A phenylalanine on the side of a helix marks the site on this target, a bacterial MPN domain-containing protein, with a second phenylalanine and several acidic residues in the surrounding loops. The binder is a helical minibinder of 87 residues. All structures and changes in binding here are computed, and none has been checked by measurement.

Target: MEIYKCVYQRIIEHARREMPLEACGYLGGKGETAVEAYYLTNLDKSGEHFSFDPKEQFDAVLTMRKKQQQAIAVYHSHPETPARPSQEDIRLAFDPGMIYVIVSLAAVDPEVRAFRIVKKEVSEEPLIVIDRSDKESENREM

Starting binder: MEEEVRELFEKAKELFPEELHGDLDELKDAVLEVVRGDPEGAERFAEIVEGLLSGLEKNPDFSDREIKLIAQILRDYLAYLERRKAQ

In silico complex, binder last:
């Protein structure tokens, strides 16, 4: 998947703001490109796991539809562990088209990785950071 | 409350594809267990399901992938309620 640099920076900033708790949300996308971050509340209020508020999730889905986006990724942060899916992430995954983005703050520099989980098998999804201005001219919006 | 949950899931089956009806039945059984152990959590869950079903009725062009995402939202919230009960 591709991700705009500004969106990439926003999910890292969100992860830092929620420390020591896990941050979570959606990436709204057009095609294979993440174009907007949707920050959601972590109901668990935990640094080790997260749960979404279903009303916030549904409202985000409706907003993405109005903007002609789809939920292409779920993201969450790991305050103290590497950017790898947990066993719970693997157990709960059912959509092979969903990308799971993990922001780790365990090291000095943030580590951001993307994964697909298909029938409980994890594979790394290439995450390509792009500049919005490099991909989009001033006259192109999709 | 158990009867209300059963009626709600029968309504959900009318809006969800048949391939997901088995998943809905599993959700229903898990919710009925929560009703017996956590009536406030079950009431909250029923409100959320009603809101999601209303949204589906107002947006009949939801794709199969979007409908599966909604089903996953419900599964995740049930798991959350079970975790809270264990504490």
């Amino acid at each position: 998947m591709e991700i705009y640099k500004c969106v990439y920076q926003r999910i890292i900033e969100h992860a830092r703001r929620e420390m020591p708790l896990e941050a979570c949300g959606y990436l709204g996308g057009k095609g294979e490109t993440a174009v907007e971050a949707y920050y959601l509340t972590n109901l668990d209020k935990s640094g080790e796991h997260f749960s979404f508020d279903p009303k916030e999730q549904f409202d985000a889905v409706l907003t993405m539809r109005k903007k002609q986006q789809q939920a292409i990724a779920v993201y969450h942060s790991h305050p103290e562990t590497p950017a790898r899916p947990s066993q719970e992430d693997i157990r709960l995954a059912f959509d092979p088209g969903m990308i799971y983005v993990i922001v780790s703050l365990a090291a000095v520099d943030p580590e951001v990785r993307a994964f697909r989980i298909v029938k409980k098998e994890v594979s790394e999804e290439p995450l390509i950071v792009i500049d919005r201005s490099d991909k989009e001219s001033e006259n192109r919006e999709m | 409350m158990e009867e209300e949950v059963r009626e709600l899931f029968e309504k959900a089956k009318e809006l969800f594809p048949e391939e997901l009806h088995g998943d809905l039945d599993e959700l229903k059984d898990a919710v009925l267990e929560v009703v017996r152990g956590d009536p406030e959590g079950a009431e909250r869950f029923a409100e959320i399901v009603e809101g999601l079903l209303s949204g589906l009725e107002k947006n009949p062009d939801f794709s199969d992938r979007e409908i599966k995402l909604i089903a996953q939202i419900l599964r995740d919230y049930l798991a959350y309620l079970e975790r809270r009960k264990a504490q």

The binder lays its fourth helix across the site, reaching both phenylalanines, the target's helical F58 and loop residue F94. Each candidate makes substitutions in the template, the best binder so far.

We begin with F62Q/I73T. Binder F62 rests on target F58, L62 and R65, and binder I73 on target P54 and Q57. The pair is a predicted loss for binding. The pose shifts, with Q62 hydrogen-bonding to target Q70 and T73 to target Q57. Those bonds probably fail to repay the lost hydrophobic packing.

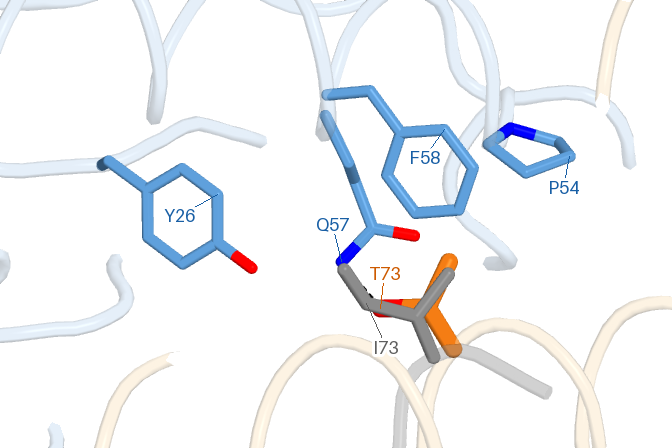
I73T near target P54, Q57 and F58, with the old side chain gray, the new one orange and target residues blue. In every panel, a dashed line is a polar contact in that particular model; the discussion ignores those that don't recur across predictions.

E66Y replaces a fourth-helix glutamate that forms a salt bridge with target R65. In the model, it destabilizes the complex. The tyrosine lies against target V61 and R65 and bonds to the Q69 backbone, apparently a poor exchange for the charge pair.

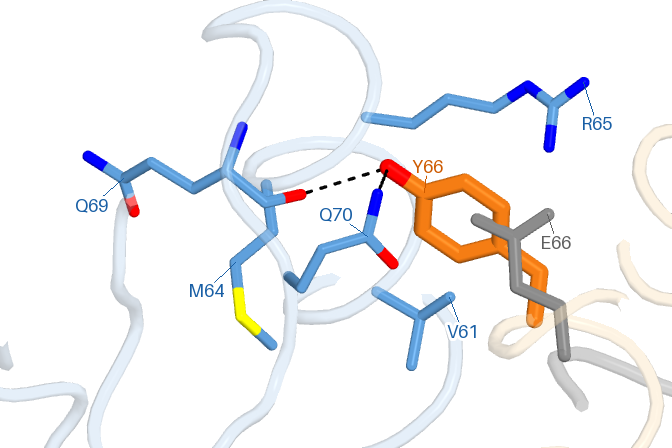
E66Y beside target V61, R65 and Q69.

F62T puts threonine in the binder loop that covers target F58, L62 and R65. It is predicted to make a far poorer binder. No reliable pose emerges, which suggests that the ring helps anchor the binder.

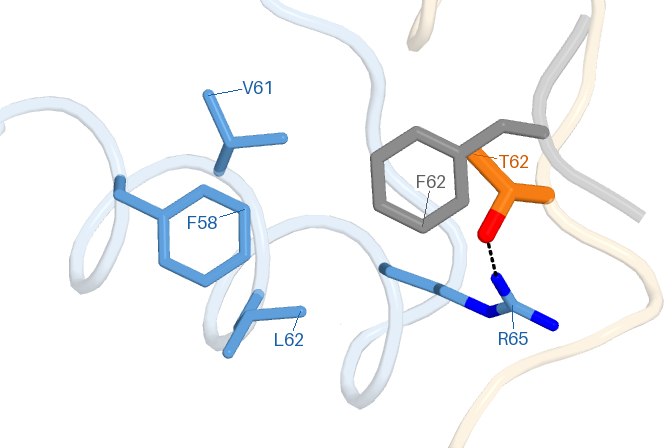
F62T beside target F58, L62 and R65.

F45Y adds a hydroxyl to a third-helix residue with no lasting target contact. Predicted engagement improves, and this becomes the template. The tyrosine makes no steady contact either. Binder F62 now also reaches target V61, but the contacts offer no direct explanation.

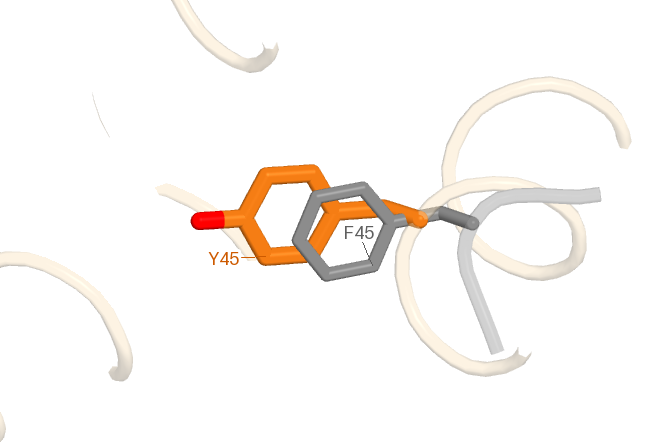
F45Y, with no target residue close enough to draw.

F62I swaps the ring lying on target F58, V61, L62 and R65 for a branched aliphatic chain. This variant is predicted to bind less avidly than the template. Isoleucine keeps only target R65, so hydrophobicity alone seems insufficient without the ring's breadth.

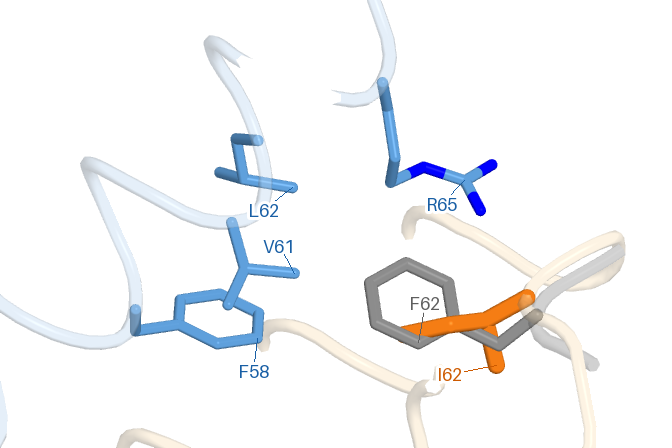
F62I among target F58, V61, L62 and R65.

R75F/D76E alters two fourth-helix neighbours, an arginine lying on target F94 and an aspartate grazing target L92. It is a computed gain for binding, and both substitutions join the template. F75 keeps the F94 contact, while E76 hydrogen-bonds to target Q57. Aromatic packing and the longer acid's reach could each contribute.

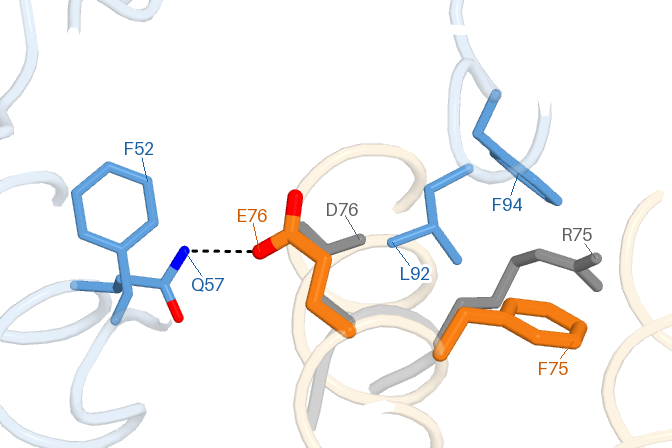
R75F/D76E near target Q57, L92 and F94.

In R65G/I70T, the binder's arginine starts out paired with target D95 and bonded to the A71 and G97 backbone, and its isoleucine sits on target F58. The modelled complex is destabilized. Glycine only brushes D95, and threonine F58, so either loss may be responsible.

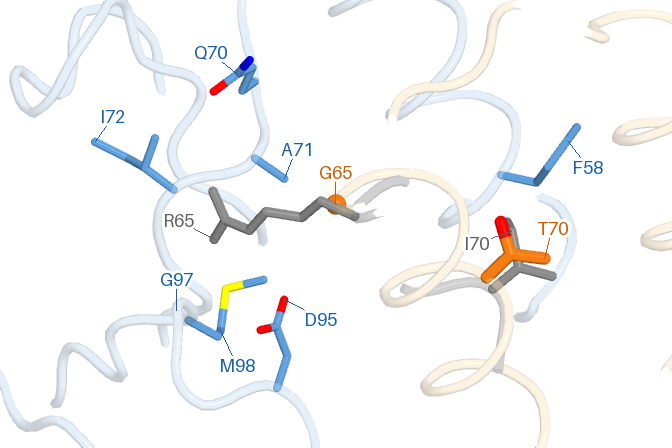
R65G/I70T near target F58, A71, D95 and G97.

G55L/R65W changes that same arginine and a third-helix glycine that skims target F58. The prediction is a poorer binder. Leucine meets target L62 and tryptophan target Q70 and A71, but the arginine's polar bonds vanish and binder F62 and I70 leave F58. The new packing seems to displace better contacts.

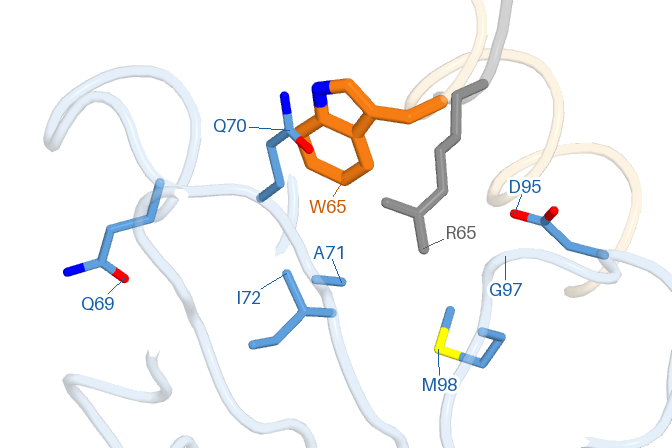
R65W near target Q70, A71 and D95.

R65Y/I70W places aromatics at the positions facing target D95 and F58. Computed engagement falls sharply. Tyrosine retains a bond to the target's A71 backbone and tryptophan touches F58, yet binder F62 loses target F58, V61 and L62. Crowding there may compound the missing salt bridge.

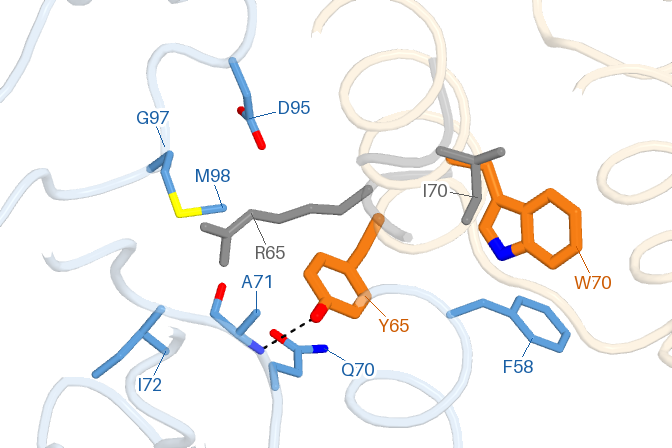
R65Y/I70W near target F58, Q70, A71 and D95.

I73F enlarges the binder residue seated on target P54 and Q57, midway along the fourth helix. The variant is expected to bind far less avidly. The ring reaches target C24, G25, Y26, L40, F52 and V74, but in a shifted pose, suggesting that the original seat cannot hold it.

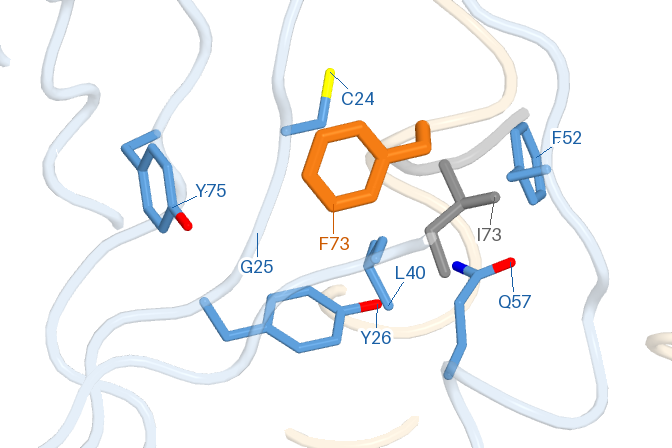
I73F near target C24, Y26, L40 and F52, with the old binder laid onto the new pose.

Y80F removes the hydroxyl from a ring resting on target L43 and S51. It is predicted to be binding-neutral, and the template keeps tyrosine. Both contacts persist, so the ring probably does the work.

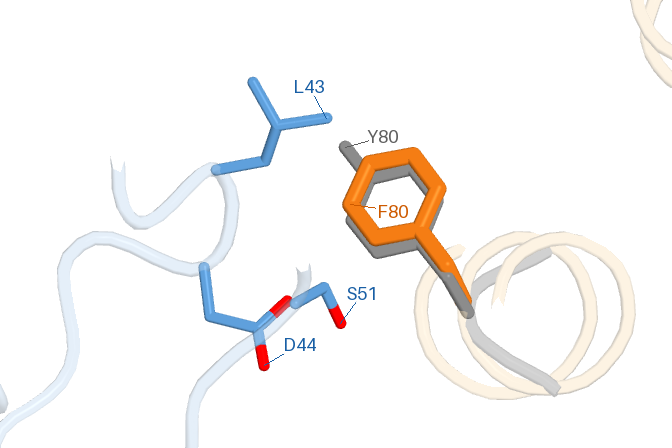
Y80F beside target L43, D44 and S51.

L20R/Y77R puts arginines where the second helix meets target F94 and the fourth meets target P54. The computed complex is greatly destabilized, with no dependable pose. Charge presumably suits one or both of these nonpolar contacts badly.

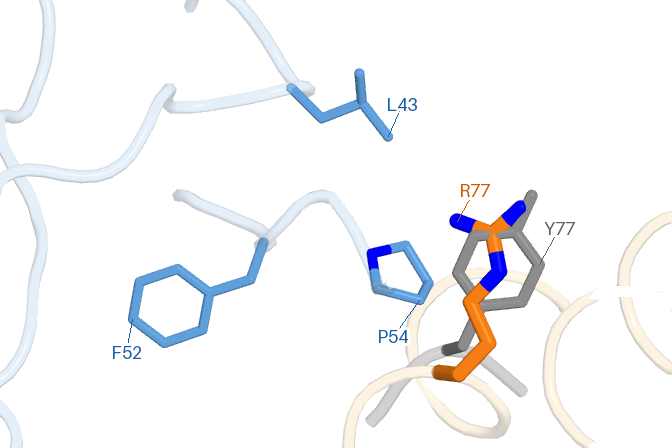
Y77R near target L43, F52 and P54.

R83L replaces an arginine near the binder's C terminus that bridges target D44 and E88 and hydrogen-bonds to S51. The result is predicted to be a much poorer binder. Leucine finds no stable contact, as one would expect of a shorter, uncharged chain facing an acidic patch.

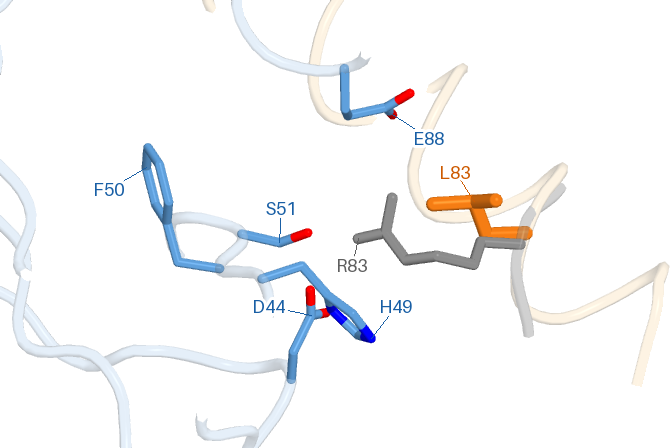
R83L near target D44, S51 and E88.

G55A/E76H changes the glycine beside target F58 and the glutamate bonded to target Q57. Modelled engagement is greatly reduced. Alanine touches F58, while histidine trades Q57 for target F50, F52 and L92, and binder R65 loses its salt bridge. Lost polar bonds or added bulk could explain it.

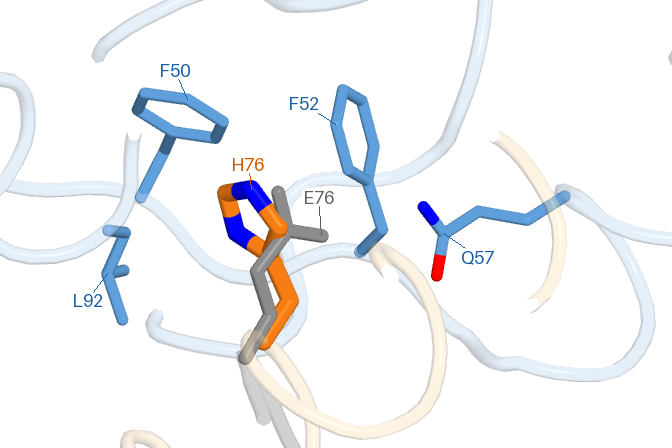
E76H among target F50, F52, Q57 and L92.

L69V/Q72L alters a leucine against target Y26 and a glutamine against target F94. This variant is predicted to bind much less avidly. Valine hardly reaches Y26, and the new leucine meets target F94 and the charged D95. A loosened fit and a nonpolar group beside an acid are both plausible costs.

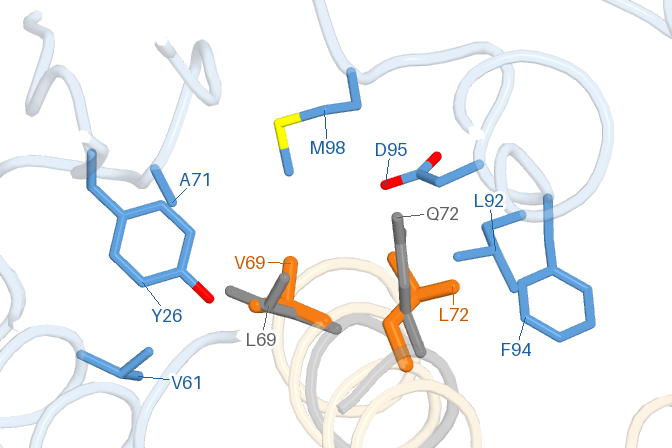
L69V/Q72L near target Y26, F94 and D95.

G55F adds a ring where the binder's glycine just skims target F58. It is a large predicted loss for binding. The ring covers target F58 and L62, while binder F62 loses both, along with target V61. The two binder rings appear to compete for one surface.

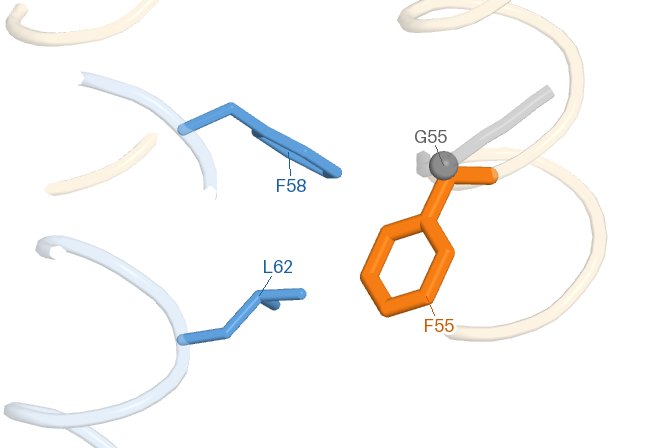
G55F beside target F58 and L62.

K58E/L81I changes residues in the binder's third and fourth helices, neither in steady contact with the target. The pair stabilizes the modelled complex and is kept. Neither new residue makes lasting contact, so the interface leaves this gain unexplained.

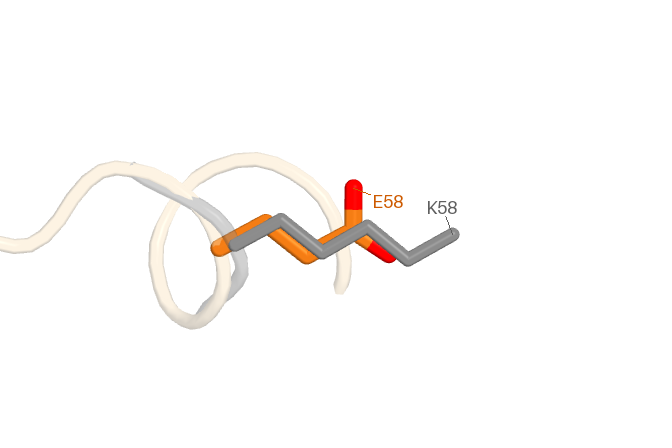
K58E, with no target residue close enough to draw.

The best design therefore carries F45Y/K58E/R75F/D76E/L81I. Its interface is modelled with confidence, and it is predicted to bind far better than the start.

Final binder: MEEEVRELFEKAKELFPEELHGDLDELKDAVLEVVRGDPEGAERYAEIVEGLLSGLEENPDFSDREIKLIAQILFEYLAYIERRKAQ

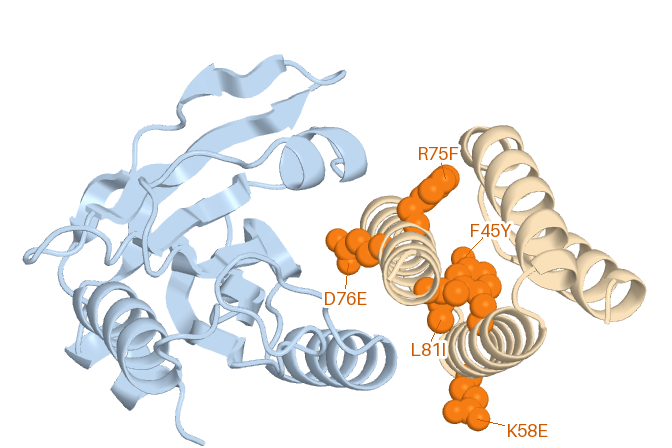
The final complex, with the target pale blue, the binder pale orange and side chains that differ from the start as orange spheres.

For this target, the predictions favor a closely fitted hydrophobic centre with paired charges around it. They want phenylalanine at binder position 62, spread over target F58, V61 and L62, and a compact hydrophobic residue at 73, against target P54 and Q57. Arginine at 83 should face target D44 and E88, and glutamate at 66 should face target R65. At 80, tyrosine or phenylalanine serves.

Paired substitutions give less certain support to an aromatic at binder position 75 against target F94, glutamate at 76 reaching target Q57, and arginine at 65, which in the final model bonds to the target's G97 backbone. On similar evidence, binder L20, L69, I70, Q72 and Y77 are worth keeping. The predictions disfavor bulk at 55 or 70 that pushes binder F62 aside, charges on nonpolar contacts, and trading salt bridges for packing. A new contact is worth little here if it dislodges an established one.